User: The target is eukaryotic translation initiation factor 4C.

Target sequence: MPKNKGKGGKNRRRGKNENESEKRELVFKEDGQEYAQVIKMLGNGRLEAMCFDGTKRLCHIRGKLRKKVWINTSDIILVGLRDYQDNKADVILKYNADEARSLKAYGELPEHDETVTLGDED

Starting nanobody, numbered sequentially along the chain: QVQLVETGGGSVQAGDSLTLSCAASERISNLVGIGWYRQVPGKEREPVAALQLDGGVTNYADSVEGRFTISRDNAKNTMYLRMSSLKPEDTAVYYCAASVQVEPFITETYWGQGTQVTVSS

The predicted pose of the binder on its target:
Amino acid sequence: MPKNKGKGGKNRRRGKNENESEKRELVFKEDGQEYAQVIKMLGNGRLEAMCFDGTKRLCHIRGKLRKKVWINTSDIILVGLRDYQDNKADVILKYNADEARSLKAYGELPEHDETVTLGDED
Amino acid sequence: QVQLVETGGGSVQAGDSLTLSCAASERISNLVGIGWYRQVPGKEREPVAALQLDGGVTNYADSVEGRFTISRDNAKNTMYLRMSSLKPEDTAVYYCAASVQVEPFITETYWGQGTQVTVSS
């Protein structure tokens, strides 16, 4: 069984949990869920996202989540899939940058060659 | 580094109007959205208004819709929050925010320092 190289870096709390206990644990997708990138905000609590299973879906943002955070184009989100409407989903949460980086490091998100394009085009 | 600087905060009376400005120190590459949040002591920061660069879609918190207007001057890298019909409940520190795609699948949020808005009865 692989180990976290030091169970979360025992000395990572640089000055002692300055983040208090507000750090939330990274949430991984479960069955019936998918990671997605927001393509377009549609207003009225809806957005279009490209899910990493290759399906573009119309997603509904719960009012409770809308009151906590704005979701923007390009954001990485977790969506819950619907049994009978494969082209629709519900937004469960938005990942912040550190969480998205962690997902990439765990292999949950693809490594994208577009980074080379941004630096290489100029 | 990109820095966001809010101005325009202050103390006003209920019913007054106030316009907040947020200027970026330099042009922001890969900007995808801008917005305003506010925070009352003892509560979590909450979204107030947002503007998507692609398509110009705006969104507002229910508590401010119809009273607040977000806008942007594309030429000057400055965004605004026009607040009218202010209420004591609008008293908060207001933060501007810019969402920027900095790597594939990584979006960072840059925050201003905040500006206090105080609305008296």
């Amino acid at each position: 069984m692989p180990k976290n190289k030091g169970k979360g870096g025992k000395n990572r709390r640089r000055g002692k949990n300055e983040n208090e206990s507000e750090k939330r644990e990274l949430v991984f997708k479960e069955d019936g869920q998918e990671y997605a990138q927001v393509i377009k905000m549609l207003g009225n609590g809806r957005l279009e996202a490209m899910c990493f299973d290759g399906t573009k879906r119309l997603c509904h943002i719960r009012g409770k989540l809308r009151k906590k955070v704005w979701i923007n184009t390009s954001d990485i989100i977790l969506v819950g899939l619907r049994d009978y409407q494969d082209n629709k989903a519900d937004v469960i949460l938005k990942y912040n940058a550190d969480e998205a980086r962690s997902l990439k490091a765990y292999g949950e998100l693809p490594e994208h060659d577009e980074t080379v394009t941004l630096g290489d085009e100029d | 580094q990109v820095q966001l600087v809010e101005t325009g905060g202050g103390s006003v009376q209920a019913g007054d109007s106030l316009t907040l400005s947020c200027a970026a120190s330099e042009r922001i590459s890969n900007l995808v959205g801008i917005g305003w949040y506010r925070q009352v002591p003892g509560k979590e920061r909450e979204p107030v208004a947002a503007l998507q660069l692609d398509g110009g879609v705006t969104n507002y918190a229910d508590s401010v819709e119809g009273r607040f207007t977000i806008s942007r001057d594309n030429a000057k890298n400055t965004m605004y929050l026009r607040m009218s019909s202010l209420k004591p409940e609008d008293t908060a520190v207001y933060y501007c925010a810019a969402s920027v795609q900095v790597e594939p699948f990584i979006t960072e949020t840059y925050w201003g320092q905040g500006t206090q808005v105080t609305v008296s009865s």

Advisor: The structures and binding outcomes here are all computed predictions, with no affinity measurements behind them.

User: Does mutating the binder's Asn59 to Arg and Glu108 to Val strengthen its predicted hold on the target?

Advisor: No, predicted binding stays roughly where it was, so the starting design remains the reference. In CDR2, Arg59 keeps asparagine's packing on target Trp70, reaches Met41, and hydrogen-bonds to Asn72 and the Ile71 backbone. However, binder Gln52 loses Asn72, and Val108 in CDR3 gives up glutamate's salt bridge to target Arg101. Gains and losses may cancel.

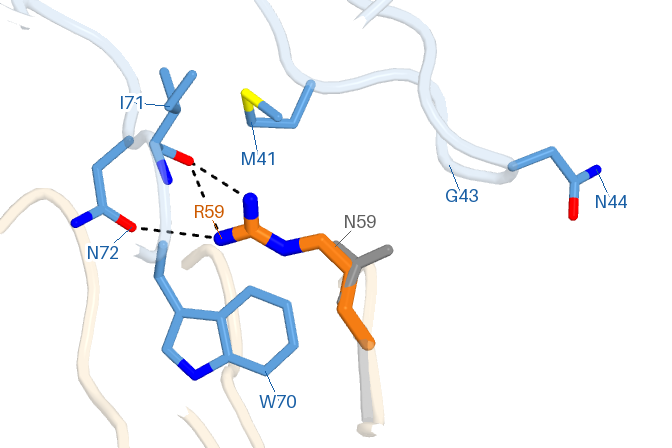
Asn59 to Arg near target Met41, Trp70, Ile71 and Asn72, with the old side chain gray, the new orange and target residues blue. Only one of the repeated predictions is pictured each time, with dashes for its possible hydrogen bonds; only those that persist from model to model count as bonds in the text.

User: Is the Gly33 to Ser variant predicted to be the better binder?

Advisor: Yes, it is predicted better and becomes the reference. Gly33 in CDR1 only grazes target Asn72, whereas serine packs against it and hydrogen-bonds to it. A small hydroxyl group seems well suited to this loop amide, even though binder Ser99 stops packing there.

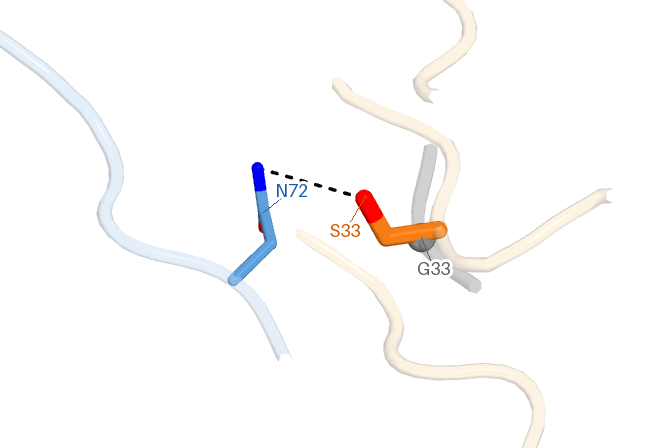
Gly33 to Ser beside target Asn72.

User: Does combining Asn30 to Gly with Phe105 to Tyr cost any predicted binding?

Advisor: No, the pair gains predicted binding, and both carry forward. Position 30 in CDR1 goes from no stable contact to brushing target Leu118. In CDR3, Tyr105 keeps the ring's contacts with target Gln37, Phe52, Ile76, Pro110 and Asp113, trading His112 for Leu109. The binder's Pro104 backbone and Thr107 also gain hydrogen bonds to target Gln37 and Ser74, respectively, while binder Gln101 loses its bond to Ser74. This step cannot assign the credit to either mutation.

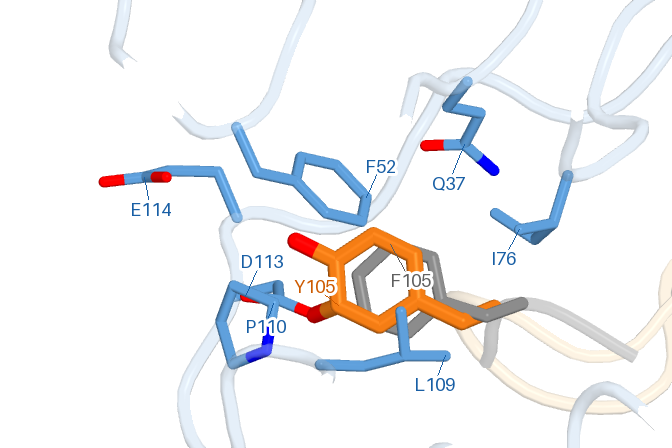
Phe105 to Tyr among target Gln37, Phe52, Ile76, Leu109 and Pro110.

User: Is Leu53 to Phe expected to keep, gain or lose binding?

Advisor: It is likely to keep it, and the reference stands. Neither side chain at this CDR2 position makes lasting contact with the target, so the ring apparently has nothing to grip.

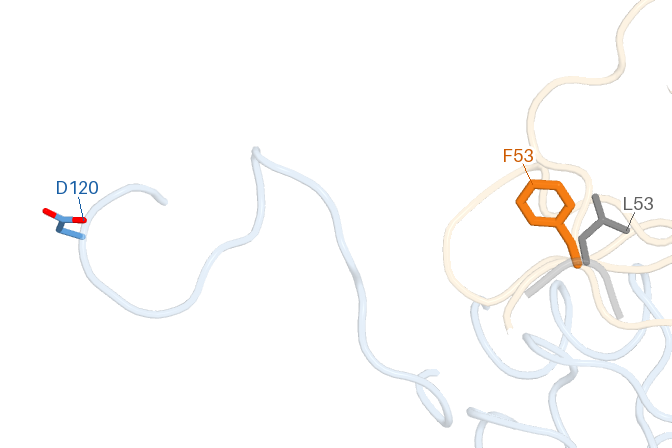
Leu53 to Phe, shown with target Asp120.

User: Does Arg27 to Phe improve predicted binding, or is it a liability?

Advisor: Neither; it is neutral in the prediction and is not kept. Arg27 in CDR1 rests against Glu121 in the target's acidic tail, while phenylalanine finds no steady partner. That tail contact probably contributes little.

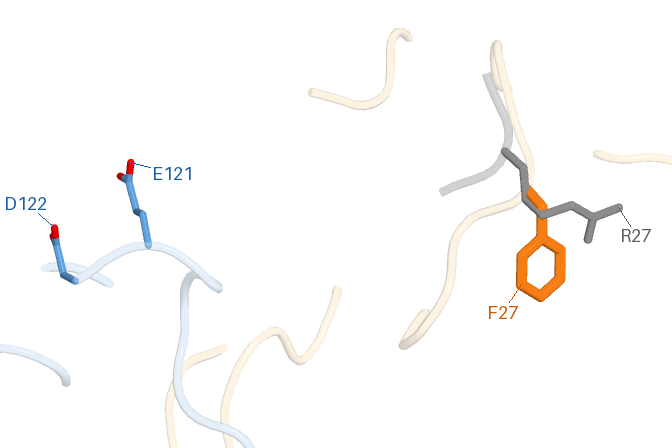
Arg27 to Phe near target Glu121 and Asp122.

User: Do Ala50 to Glu and Val57 to Ala together make a better predicted binder?

Advisor: No, a far worse one by prediction, and both CDR2 mutations are dropped. Glu50 still packs on target Trp70 and adds a hydrogen bond to Asn72, while Ala57 loses valine's light touch on Met41. Elsewhere, binder Gln101 leaves target Ser74, and the Pro104 backbone loses its bond to target Gln37. Burying a charge beside tryptophan may outweigh the new bond, but neither mutation is tested alone.

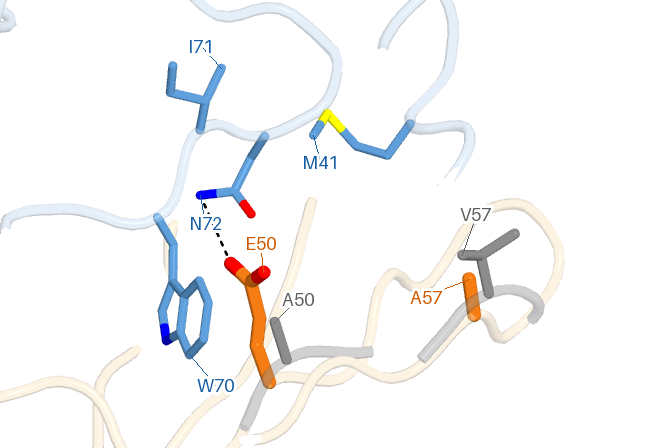
Ala50 to Glu and Val57 to Ala near target Met41, Trp70 and Asn72.

User: Does Gly30 to Arg strengthen the modelled hold on the target?

Advisor: No, predicted binding gets weaker, so glycine stays. Arginine merely swaps a glancing contact with target Leu118 for one with Thr117. Binder Asp62 gains a salt bridge to target Arg66, but CDR3 loses hydrogen bonds to target Gln37 and Ser74. Glycine may allow a loop shape that helps seat CDR3.

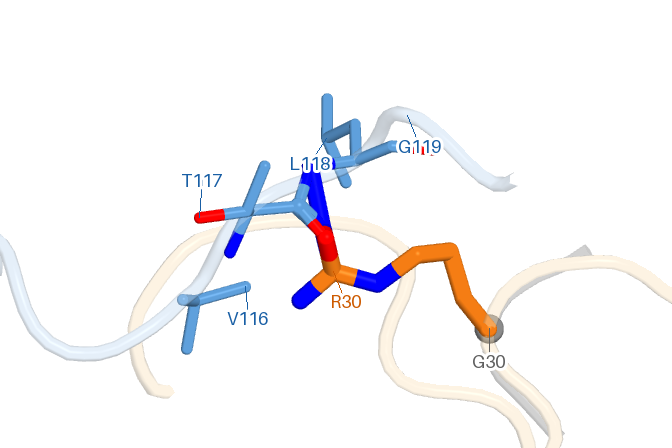
Gly30 to Arg near target Thr117 and Leu118.

User: Is the Pro104 to Arg variant predicted to bind better?

Advisor: Yes, it is predicted better and is the new reference. Both residues at this CDR3 position hydrogen-bond to target Gln37 through the backbone, so the contacts do not explain the gain. A freer backbone, or a positive charge near the target's acidic tail, might help.

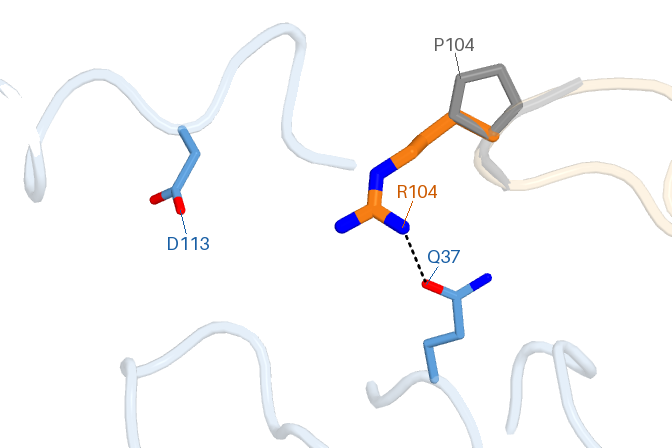
Pro104 to Arg with target Gln37 and Asp113.

User: Does Ile106 to Pro cost anything in predicted binding?

Advisor: Yes, binding is lost in the prediction, and isoleucine stays. Ile106 in CDR3 lies against Ala97, Ala100 and Arg101 on a target helix, and proline no longer reaches Ala100. Binder Glu103 also loses its salt bridge to target Lys104, and Ser99 its bond to target Asn72. Proline probably covers the helix less well and distorts the loop.

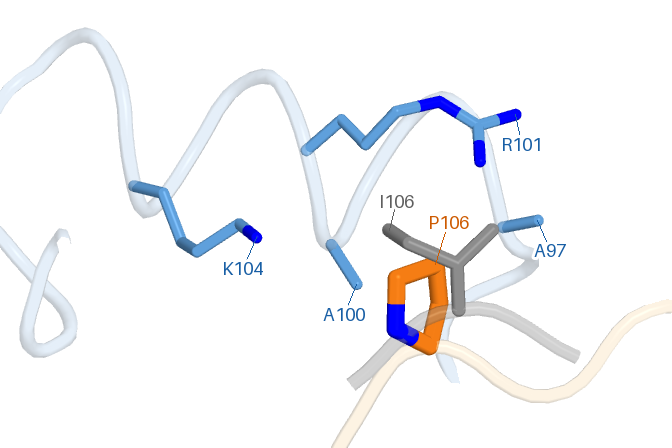
Ile106 to Pro against target Ala97, Ala100, Arg101 and Lys104.

User: Should Ser33 to Tyr be expected to keep, gain or lose binding?

Advisor: It is likely to lose a great deal, and the reference is unchanged. Tyrosine packs on target Trp70 and Asn72, but the hydrogen bonds to Asn72 from both position 33 and binder Ser99 disappear. The ring seems too bulky for this polar site.

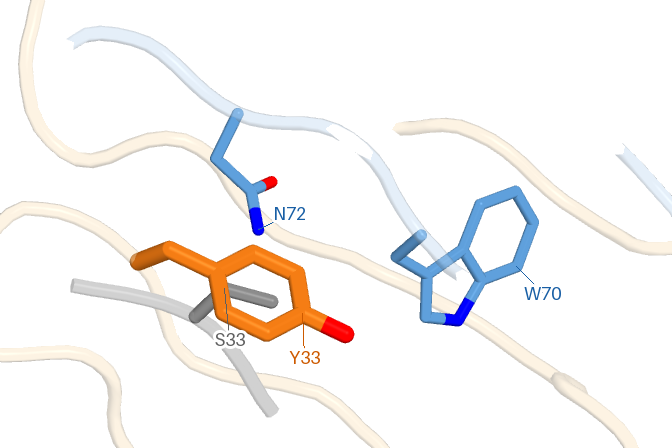
Ser33 to Tyr beside target Trp70 and Asn72.

User: Is Tyr105 to Trp a predicted improvement or a liability?

Advisor: Neither; it is predicted neutral, so tyrosine stays. Tryptophan sits against the same target residues, Gln37, Phe52, Ile76, Leu109 and Pro110, and adds a hydrogen bond to the Pro110 backbone. This largely hydrophobic pocket appears to accept a bigger ring without rewarding it.

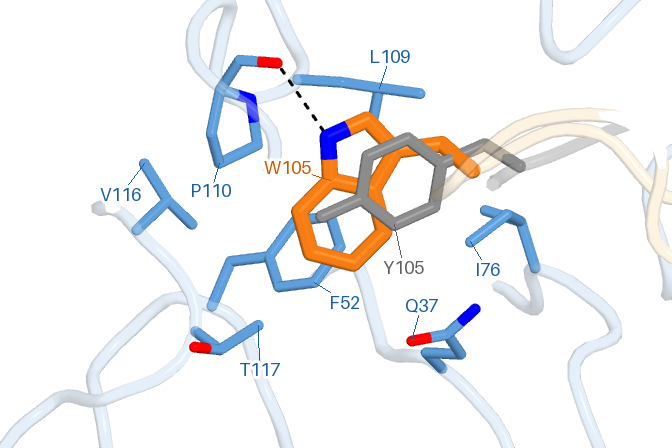
Tyr105 to Trp among target Gln37, Phe52, Ile76, Leu109 and Pro110.

User: Does Ser99 to Lys make this a better binder in the prediction?

Advisor: No, it is predicted far worse and is set aside. Ser99 in CDR3 hydrogen-bonds to target Asn72, whereas lysine only packs there, forming a salt bridge with target Asp75 but approaching the like-charged Lys94. The binder's Ala49 backbone bond to target Trp70 and Thr107 bond to target Ser74 also go. Crowding and repulsion plausibly disturb the wider interface.

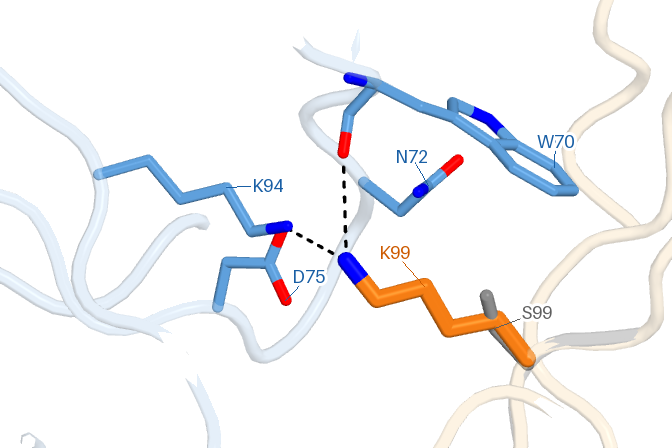
Ser99 to Lys near target Trp70, Asn72, Asp75 and Lys94, with the old binder overlaid on the new pose.

User: Does Gln101 to Met strengthen computed binding?

Advisor: No, computed binding weakens, so glutamine stays. Both side chains pack on target Ser74, but with methionine, binder Arg104 and Thr107 lose their hydrogen bonds to target Gln37 and Ser74, respectively. The polar amide may help hold CDR3 in position.

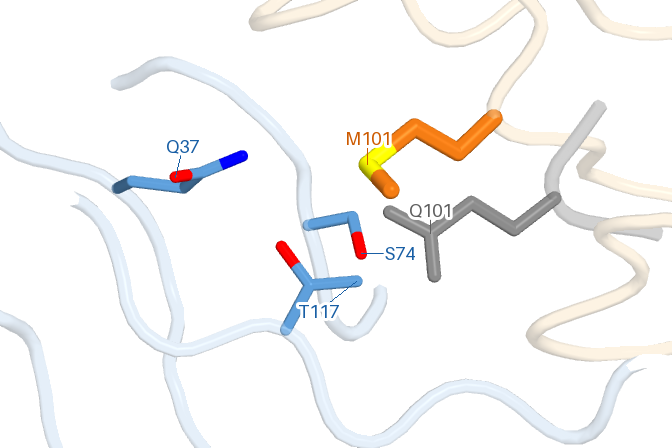
Gln101 to Met near target Gln37 and Ser74.

User: Is Tyr105 to Phe predicted to give the better binder?

Advisor: No, it is predicted comparable, and the reference stands. Phenylalanine loses target Leu109 but retains Gln37, Phe52, Ile76 and Pro110. The hydroxyl therefore seems dispensable, hinting that Gly30 drove the earlier paired gain, although Arg104 has since changed the background.

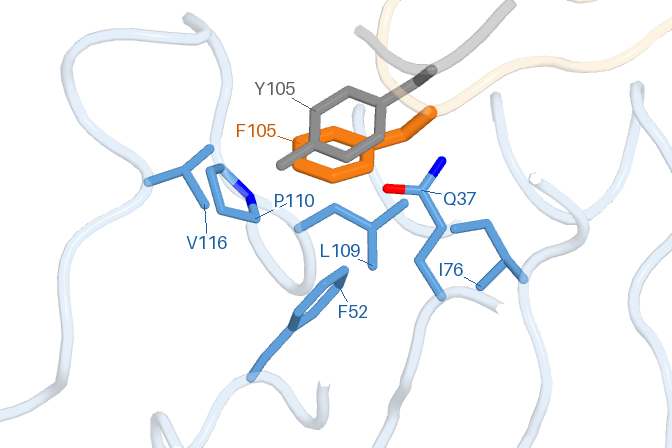
Tyr105 to Phe among target Gln37, Phe52, Ile76, Leu109 and Pro110.

User: Does Thr109 to Val cost any predicted binding?

Advisor: There is no predicted cost, but no gain either, so threonine stays. Neither residue at this CDR3 position engages the target steadily, which probably explains why replacing a hydroxyl with a methyl changes little.

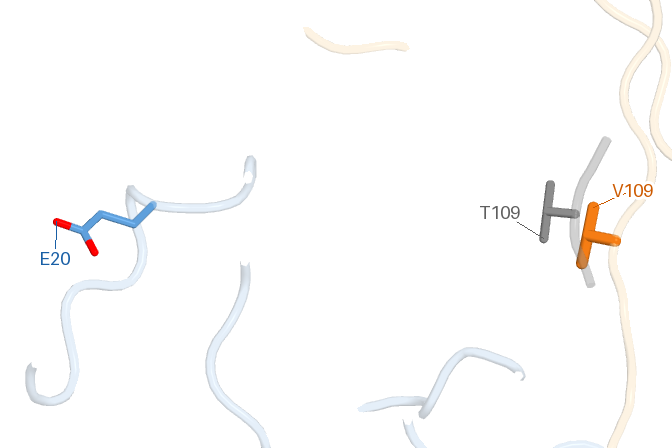
Thr109 to Val, shown with target Glu20.

User: Is Ser33 to Thr expected to keep, gain or lose binding?

Advisor: It is likely to lose binding, so serine stays. Threonine preserves the hydrogen bond and packing with target Asn72, but binder Gln52 no longer packs on that residue. Even an extra methyl seems to crowd this site, consistent with the larger penalty for tyrosine.

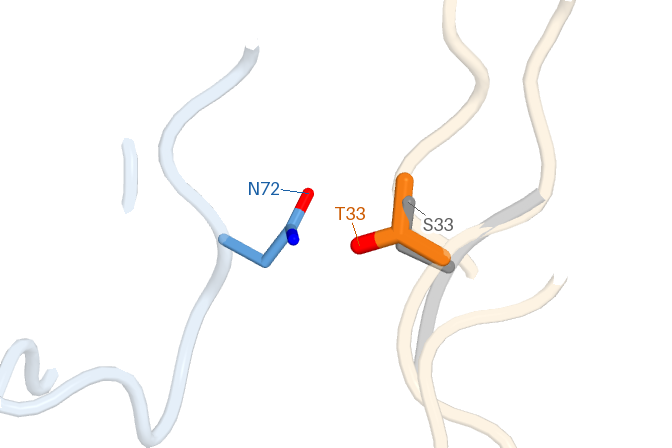
Ser33 to Thr beside target Asn72, with the old binder overlaid on the new pose.

User: Which design is best overall?

Advisor: The best carries Asn30 to Gly, Gly33 to Ser, Pro104 to Arg and Phe105 to Tyr. It is predicted to bind far better than the starting design, with a confidently modelled interface.

Final sequence: QVQLVETGGGSVQAGDSLTLSCAASERISGLVSIGWYRQVPGKEREPVAALQLDGGVTNYADSVEGRFTISRDNAKNTMYLRMSSLKPEDTAVYYCAASVQVERYITETYWGQGTQVTVSS

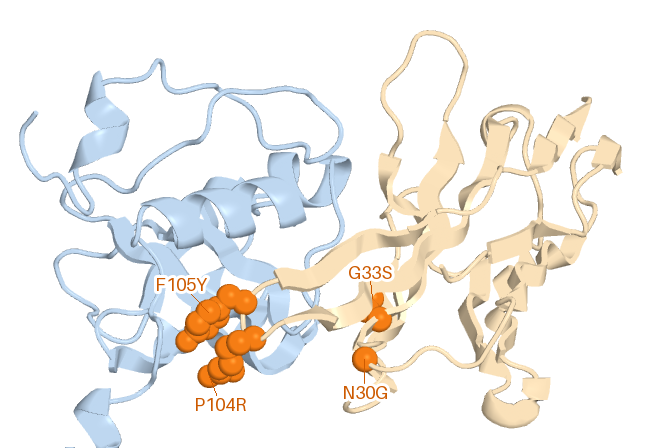
The final complex, with the target pale blue, the binder pale orange and side chains that differ from the start as orange spheres.

User: What does this target want from a binder?

Advisor: The predictions favor a snug fit around target Trp70 and Asn72. Binder framework residues Tyr37, Pro47 and Ala49 hold Trp70 along with Ala50 and Asn59, while Ser33, Gln52 and Ser99 hydrogen-bond to Asn72. Small polar side chains look best at binder positions 33 and 99.

In CDR3, they favor an aromatic ring at 105 for the target's Phe52 and Ile76 pocket, with Phe, Tyr and Trp comparable, and hydrophobic Ile106 against the helix. Polar Gln101 and Thr107 meet target Ser74, while Glu103 and Glu108 pair with target Lys104 and Arg101. Binder Gly30 and Arg104 are also favored, for less clear reasons, and the substitutions at 27, 53 and 109 make little difference.

They disfavor anything larger than serine at binder position 33, lysine at 99, arginine at 30, methionine at 101, proline at 106 and possibly glutamate at 50. A new hydrogen bond or salt bridge seems worth little if it disturbs the contacts already in place.